The starting design is an antibody Fv, a pair of heavy and light variable domains, set against a bacterial mRNA interferase toxin of the RelE/StbE family.

Target: MIYSVKFTHQAEEDIVRLDKPIAQHVSNKIDWLSQSIEYITPFPFGDKYKGKYKLRVGDWRVIYSFEHTTQIITVYAVRHRSEVYKI

Starting design: VH: EVQLLESGGGLVQPGGSLRLSCAVSGITFSRNYFNWVRQAPGKGLEWIGIILPGGGAYYATWAKGRFTISRDNSKNTVYLQMNSLRAEDTAVYYCARPIPGREPIFDFDLWGQGTLVTVSS VL: DIQMTQSPSSVSASVGDRVTITCQSSPSNSDNLVSWYQQKPGKAPKLLIYEASNLQSGVPSRFSGSGSGTDFTLTISSLQPEDFATYYCGGEDQYRFGATFGGGTKVEIK

Here is the predicted structure of the unmutated complex.
């Protein structure tokens, strides 16, 4: 089942700031996530970001949540791996 | 018993087409990713592409345009459609799946036995 | 696409020897998405190591993986008769969907 993807304002700003090739890779990996989320075990943050998950795209991390009942993935941020805990 | 079983290999002339099948049993087909990997005689392994549970497919750059991966959930079968075949496509073709339920999707813990495709006049 | 440069191409060794095989990733594989496979003639590959250092279930503990970033190593601590085979590394592309295998290392009896 393919989930709908929503982006917060912060996530949209983050993506606009990415280099074009990286933004394309991020978009492709989010598309993968929308097709796969029902069938994988998402990689959670610890207690600091309870209810959020991270998706790896090279040196970048997509911060997201999902809801099975509405079939929506919400993307909150896209951050470099060195900065992922600043959110 | 979990099995991946490839079939459909054989002799085909250059420029021809061939469709390989990978029959899957003993696992929940609809929840799994499937890959095609080939190995030319005496050569190494070469990744062809992957098909996702949702039906999206991704390919090695060299395979894009000539090879198409599809799946039929009602038959628990993955297909590899190969077109415009060349002598260098002669290889054993394997289907494989990654360790299930994880984000990394190229750690292939289950392989079929392979099917030989020979492209020759 | 990611490049995986595997060395050596072959090794002659005796039972009991320590064998080390290396792969270099270009570009760097900072998430260590590197796997190791064993293949015997006429058989499909068998997964030994995933994510650089994790031993697959059912694989003997004499096999180990190490490394990070660009350099990855498979070690067989004490070679056994059943370990004569060809070994491949595989790297997952961290940006695109795709994988690349190393060229292989044939481990032969001396």
């Amino acid at each position: 089942m393919i989930y709908s993807v929503k982006f917060t304002h912060q996530a949209e700003e983050d993506i606009v700031r990415l280099d074009k090739p990286i933004a394309q890779h991020v978009s492709n990996k989010i598309d993968w996530l929308s097709q796969s989320i029902e069938y994988i075990t998402p990689f959670p943050f610890g207690d600091k970001y309870k209810g959020k998950y991270k998706l790896r795209v090279g040196d970048w991390r997509v911060i997201y949540s999902f809801e099975h009942t509405t079939q929506i993935i919400t993307v909150y941020a896209v951050r470099h791996r060195s900065e992922v805990y600043k959110i | 018993e979990v099995q991946l079983l490839e079939s459909g290999g054989g002799l085909v002339q250059p420029g021809g087409s061939l469709r390989l099948s990978c029959a899957v049993s003993g696992i929940t087909f609809s929840r799994n990713y499937f890959n095609w990997v080939r190995q030319a005689p005496g050569k190494g392994l070469e990744w062809i592409g992957i098909i996702l549970p949702g039906g999206g497919a991704y390919y090695a750059t060299w395979a894009k345009g000539r090879f198409t991966i599809s799946r039929d959930n009602s038959k628990n079968t993955v297909y590899l459609q190969m077109n415009s075949l060349r002598a260098e496509d002669t290889a054993v073709y394997y289907c494989a799946r990654p360790i299930p339920g994880r984000e990394p999707i190229f750690d292939f813990d289950l392989w079929g036995q392979g099917t030989l495709v020979t492209v020759s006049s | 696409d990611i490049q995986m440069t595997q060395s050596p191409s072959s090794v002659s060794a005796s039972v009991g020897d320590r064998v080390t095989i290396t792969c270099q990733s270009s570009p760097s594989n900072s998430d260590n998405l590197v796997s190791w496979y064993q293949q015997k003639p006429g058989k499909a590959p068998k997964l030994l190591i995933y994510e650089a250092s994790n031993l697959q279930s059912g694989v003997p503990s004499r096999f180990s993986g190490s490394g990070s970033g660009t350099d990855f190593t498979l070690t067989i601590s004490s070679l056994q008769p059943e370990d004569f085979a060809t070994y491949y590394c595989g790297g997952e592309d961290q940006y695109r969907f795709g994988a690349t295998f190393g060229g292989g290392t044939k481990v032969e009896i001396k």

Numbering runs sequentially along each chain. Binder residues are marked heavy or light, and all others are the target's. Every structure and binding effect here comes from computation, not experiment.

The heavy chain covers a helical stretch of the target. Heavy Y33, L52 and E103 lie against W32, while heavy R31 and P53 rest on Y39. Heavy E103 also forms a salt bridge with K29, and heavy G101 hydrogen bonds to T41, backbone to backbone.

Light F97 touches K29 and W32, and light Y95 nestles against H25, V57 and G58. Light Q94 bonds to G58 through the backbone, light S30 hydrogen bonds to D59 and R81, and light D31 pairs with R61.

## Step 1: Three acids and a threonine

If we swap in heavy Y58D with light D31E, Q94D and Y95T, does the predicted hold change? Yes, it weakens sharply, leaving no reliable pose. Threonine cannot fill the space light Y95 occupies beside H25, V57 and G58. That is a plausible cause, though four simultaneous mutations prevent a firm assignment.

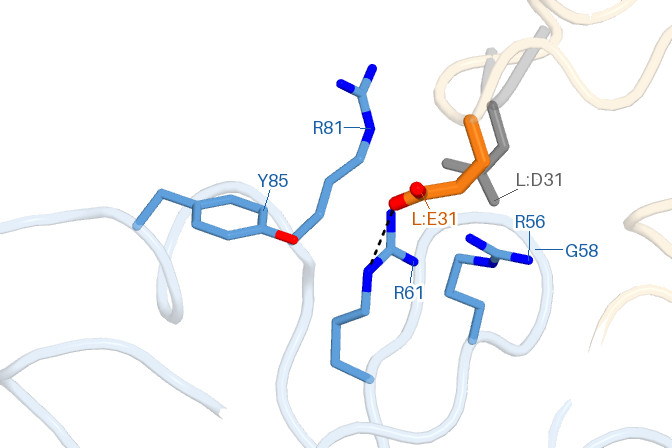
Light D31E near R56, R61 and R81, with the old side chain gray, the new one orange and target residues blue. In every panel, a dashed line is a polar contact in that particular model; the text follows the consensus of the predictions, so the two can differ.

## Step 2: Added bulk in the heavy loops

Are heavy P53F, G101Y and I105L with light Q94D a gain or a loss? A large predicted loss, with no dependable placement. Proline and glycine shape loops, so replacing them with rings may disturb the contacts at Y39 and T41.

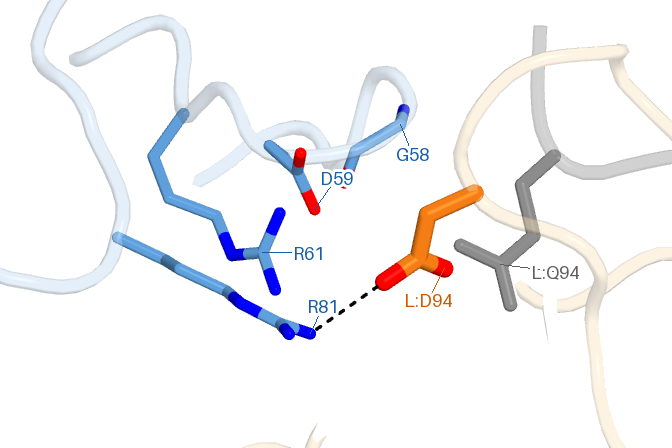
Light Q94D near G58, D59, R61 and R81.

## Step 3: Three aromatics

Are heavy G56Y and E103W with light S30Y and R96T likely to hurt binding? Yes, badly, and the model cannot settle on a pose. Tryptophan cannot reproduce heavy E103's salt bridge to K29, and the tyrosines may crowd spots held by small residues.

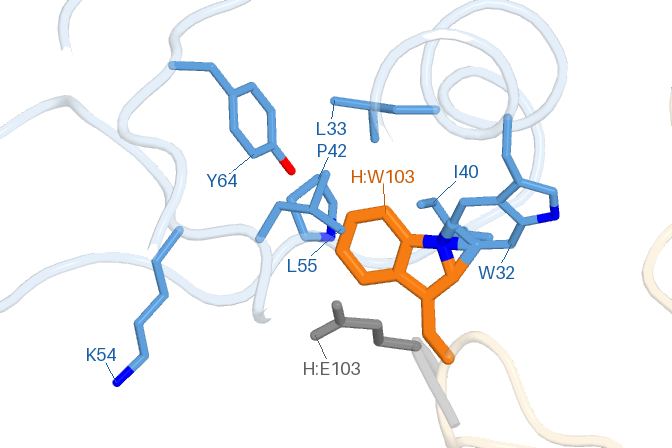
Heavy E103W near W32, I40, K54 and L55.

## Step 4: Arginine at heavy 52

Does heavy L52R alone change the grip? Yes, predicted binding falls steeply, and no convincing complex emerges. Leucine sits against W32 and Q35, a spot that probably cannot accommodate a long, charged side chain.

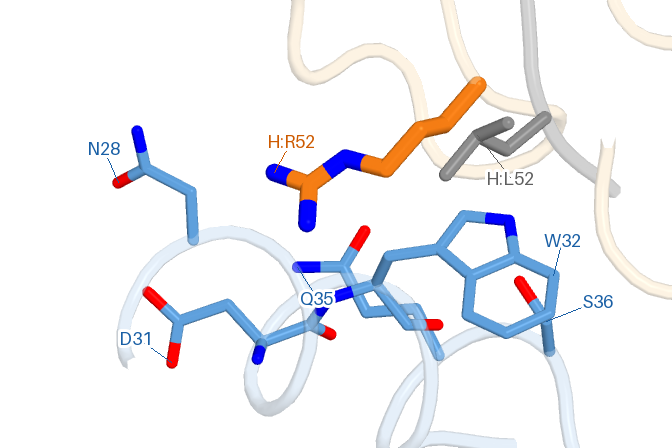
Heavy L52R near W32, Q35 and S36.

## Step 5: Rings and a valine

Do heavy L52Y and I105F with light D31V and Q94F bring a gain or a loss? A large computed loss, with the pose unresolved. Valine cannot keep light D31's salt bridge to R61, and two bigger rings may crowd W32. Either could contribute.

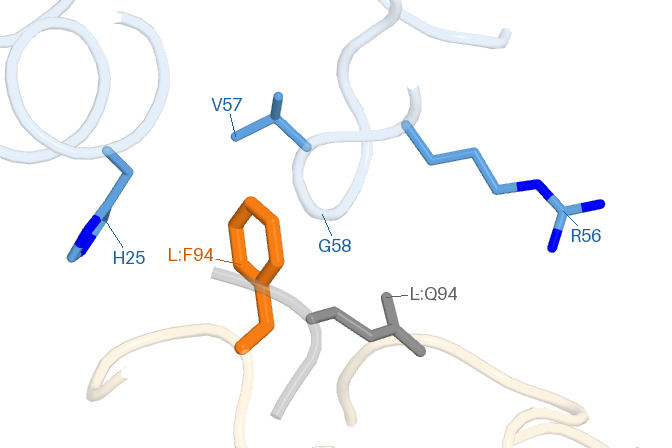
Light Q94F, laid onto the earlier design's pose, near H25, R56, V57 and G58.

## Step 6: Moving a proline

Should we expect harm from heavy P53L and I105A with light D31E and F97P? Yes, the prediction is far worse and offers no trustworthy pose. Light F97's ring no longer exists to cover K29 and W32, and removing one proline while adding another may reshape two loops.

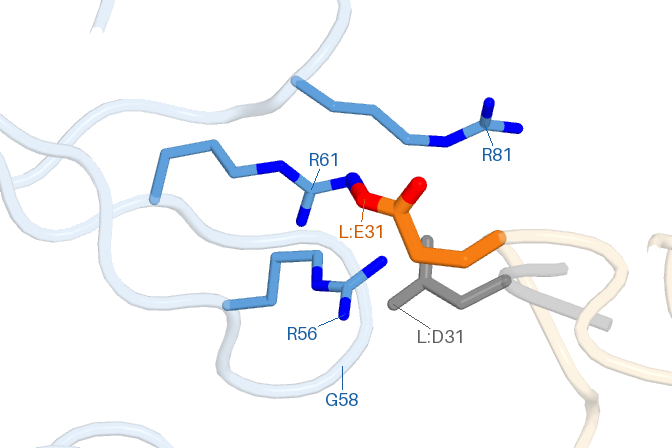
Light D31E near R56, G58, R61 and R81.

## Step 7: Four loops at once

With heavy R31Y and L52V plus light S30T and R96G, does the binder hold differently? Not really, as predicted binding is about the same. Heavy Y31 still rests on Y39. Heavy V52 keeps Q35 but loses W32, and light T30 keeps R81 but loses D59. New contacts, including heavy Y58 to Q35 and light Y95 to W60, may compensate. The starting design remains the working design.

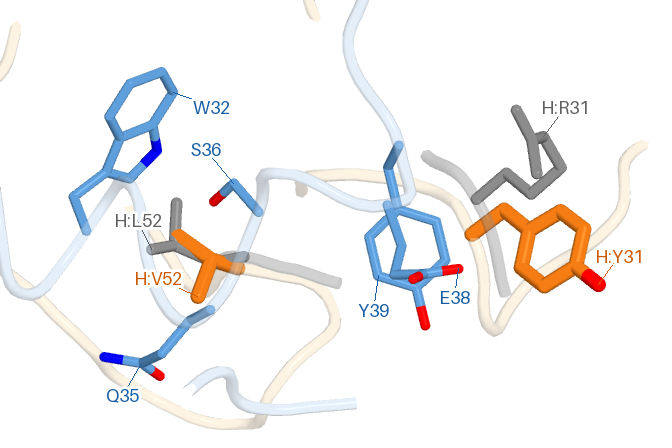
Heavy L52V and R31Y near W32, Q35 and Y39.

## Step 8: Glycine at heavy 52

Is heavy L52G a gain or a loss? A large predicted loss, without a credible pose. Glycine leaves no side chain to meet W32 or Q35. Taken with the arginine, tyrosine and valine variants, this suggests the position needs a medium-sized hydrophobic residue.

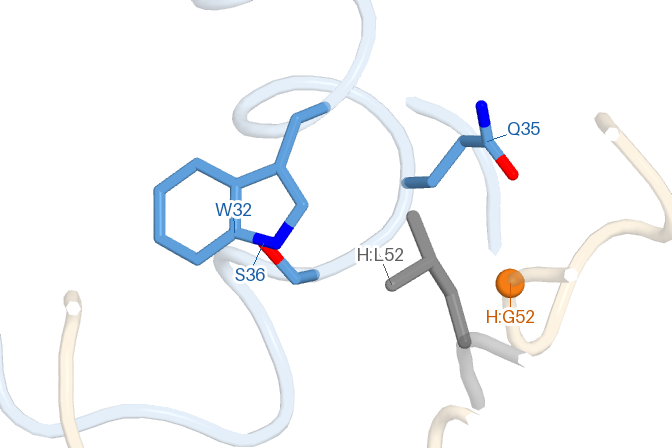
Heavy L52G near W32, Q35 and S36.

## Step 9: One hydroxyl

Is heavy Y33F likely to hurt? No, it should help. The ring gives up its hydrogen bond to S36 and its contact with W32, and settles against S36, Y39 and I40. This largely nonpolar patch apparently suits a ring without a hydroxyl.

Elsewhere, heavy R31 bonds to the E38 backbone and light D31 reaches R56, while heavy G56 releases Q35. This becomes the working design.

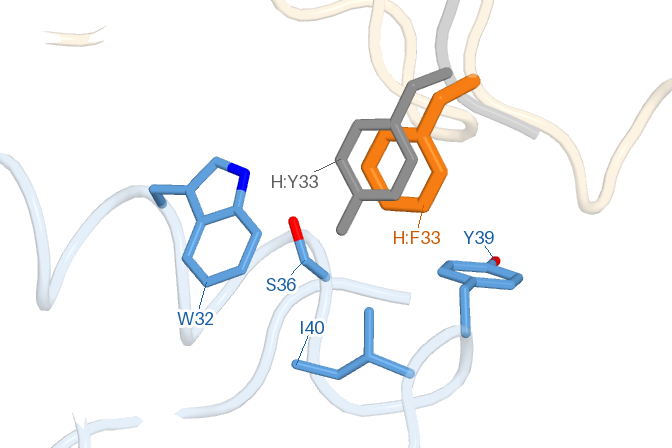
Heavy Y33F near W32, S36, Y39 and I40.

## Step 10: Charged side chains

Do heavy R31K and light D31E, Q94D and F97D alter the hold? Yes, it is predicted to weaken. Heavy K31 loses the bond to E38. Light E31 keeps R61 but drops a salt bridge that aspartate now makes with R81, and light D94 trades its backbone bond from G58 to H25. Light D97 pairs with K29 but leaves W32, perhaps a poor exchange. We keep the step 9 design.

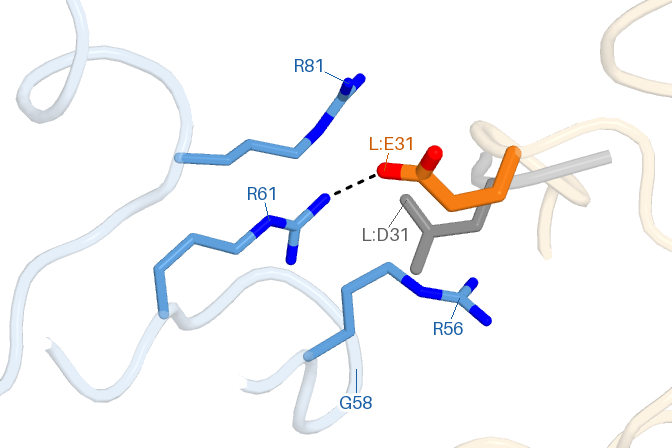
Light D31E near R56, G58, R61 and R81.

## Step 11: Leucine at light 97

Is light F97L a gain or a loss? Seemingly neither, by the prediction. Leucine touches K29 and W32 just as phenylalanine does, suggesting that hydrophobic bulk matters more here than aromaticity. The working design keeps phenylalanine.

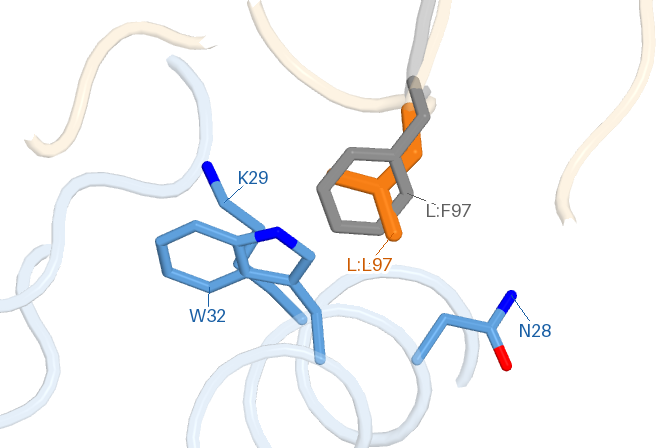
Light F97L near N28, K29 and W32.

## Step 12: Methionine and serine

Will heavy G54M and P98S hurt the interaction? No, they are predicted to help. Glycine has no lasting target contact, whereas the long, flexible methionine reaches M1 and Y39. Light F97 also picks up N28. Heavy 98 makes no consistent contact in either form, so methionine is the likelier contributor, though neither is tested alone. Both join the working design.

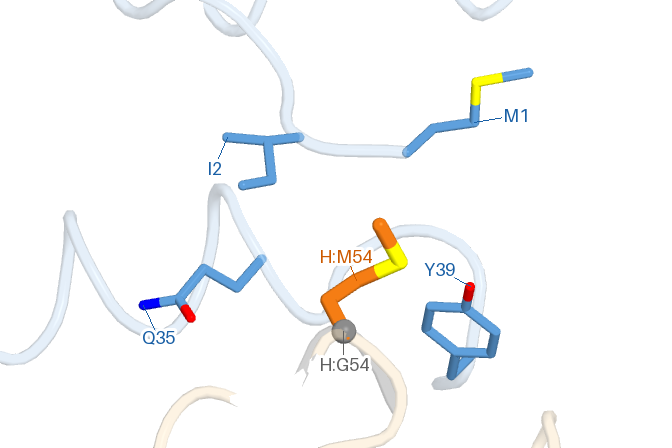
Heavy G54M near M1, I2, Q35 and Y39.

## Step 13: Two mutations on each chain

If we add heavy G56S and I105P with light D31E and Q94Y, does the grip change? Yes, the modelled hold improves. Heavy S56's hydroxyl allows a hydrogen bond to Q35, and heavy P105 keeps the W32 contact. The longer light E31 retains R61 and gives up R81, while adding a salt bridge to K54 and a hydrogen bond to Y85. Light Y94 lies against G58 and D59, bonding to D59 and, through its backbone, to H25.

All four carry forward. Light D31E also appears in three losing variants, so its value may depend on its companions.

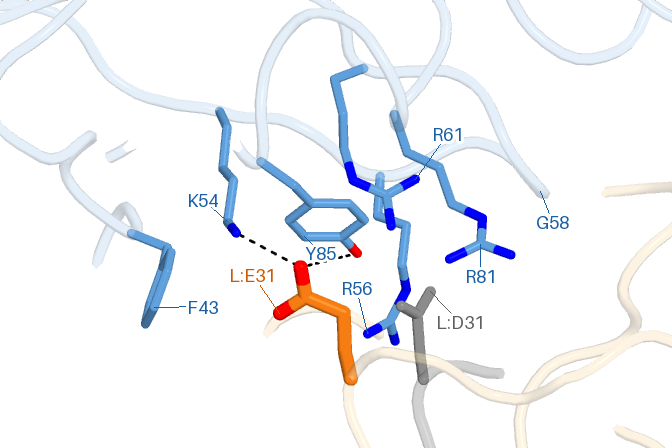
Light D31E near K54, R56, R61, R81 and Y85.

## Step 14: Acids in the light loops

Are heavy I99L and light S30D, D93E and Y94D a gain or a loss? A predicted gain. Light D30 trades serine's hydrogen bond with R61 for a salt bridge with R81 and contact with Y85, a natural match for this positively charged patch. Light D94 gives up tyrosine's D59 contacts and uses its backbone to bond to K29 and G58.

Light E93 only grazes K29, and heavy L99 has no persistent contact. Heavy E103 loses its salt bridge to K29. The credit stays shared, and all four enter the working design.

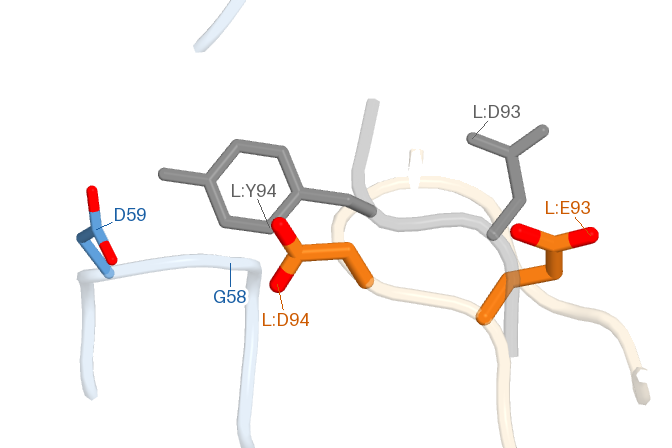
Light Y94D and D93E near G58 and D59.

## Step 15: One longer side chain, three other swaps

Are heavy L52R and G101A with light D94G and Y95S likely to hurt? Yes, predicted binding drops sharply, and the pose becomes uncertain. Heavy L52R is already damaging alone in step 4. Serine also removes the light Y95 ring, which by now touches I22, H25, V57, G58 and W60.

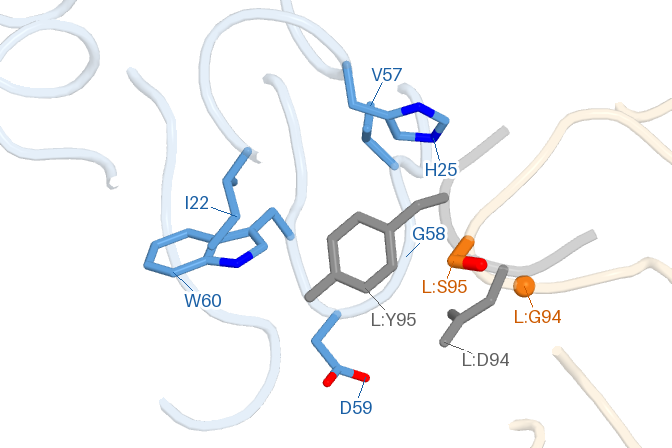
Light Y95S and D94G near I22, H25, V57 and W60.

## What this target wants

The best design comes from step 14. It is predicted to bind far better than the start, with a confidently modelled interface.

Final design: VH: EVQLLESGGGLVQPGGSLRLSCAVSGITFSRNFFNWVRQAPGKGLEWIGIILPMGSAYYATWAKGRFTISRDNSKNTVYLQMNSLRAEDTAVYYCARSLPGREPPFDFDLWGQGTLVTVSS VL: DIQMTQSPSSVSASVGDRVTITCQSSPSNDENLVSWYQQKPGKAPKLLIYEASNLQSGVPSRFSGSGSGTDFTLTISSLQPEDFATYYCGGEEDYRFGATFGGGTKVEIK

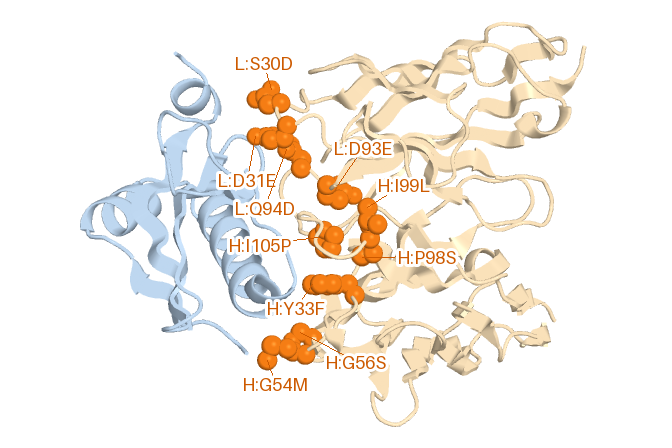
The whole final complex, with the target pale blue, the binder pale orange and side chains that differ from the start as orange spheres.

Along W32, Q35, Y39 and I40, the predictions favor hydrophobic coverage: phenylalanine at heavy 33, a medium aliphatic residue at heavy 52, and phenylalanine or leucine at light 97. Methionine at heavy 54 extends that surface to M1 and I2, while heavy S56 and Y58 supply hydrogen bonds to Q35.

Around K54, R56, R61 and R81, they favor acids. Light D30, E31 and E92 and heavy E103 all form salt bridges there, although no step isolates their contributions. Light 94 tolerates quite different side chains, probably because much of its bonding uses the backbone.

The clearest things to avoid are arginine and glycine at heavy 52. More tentatively, since the evidence comes from combined mutations, the predictions favor keeping light Y95's ring, heavy P53 and heavy G101, and avoiding aspartate or proline at light 97.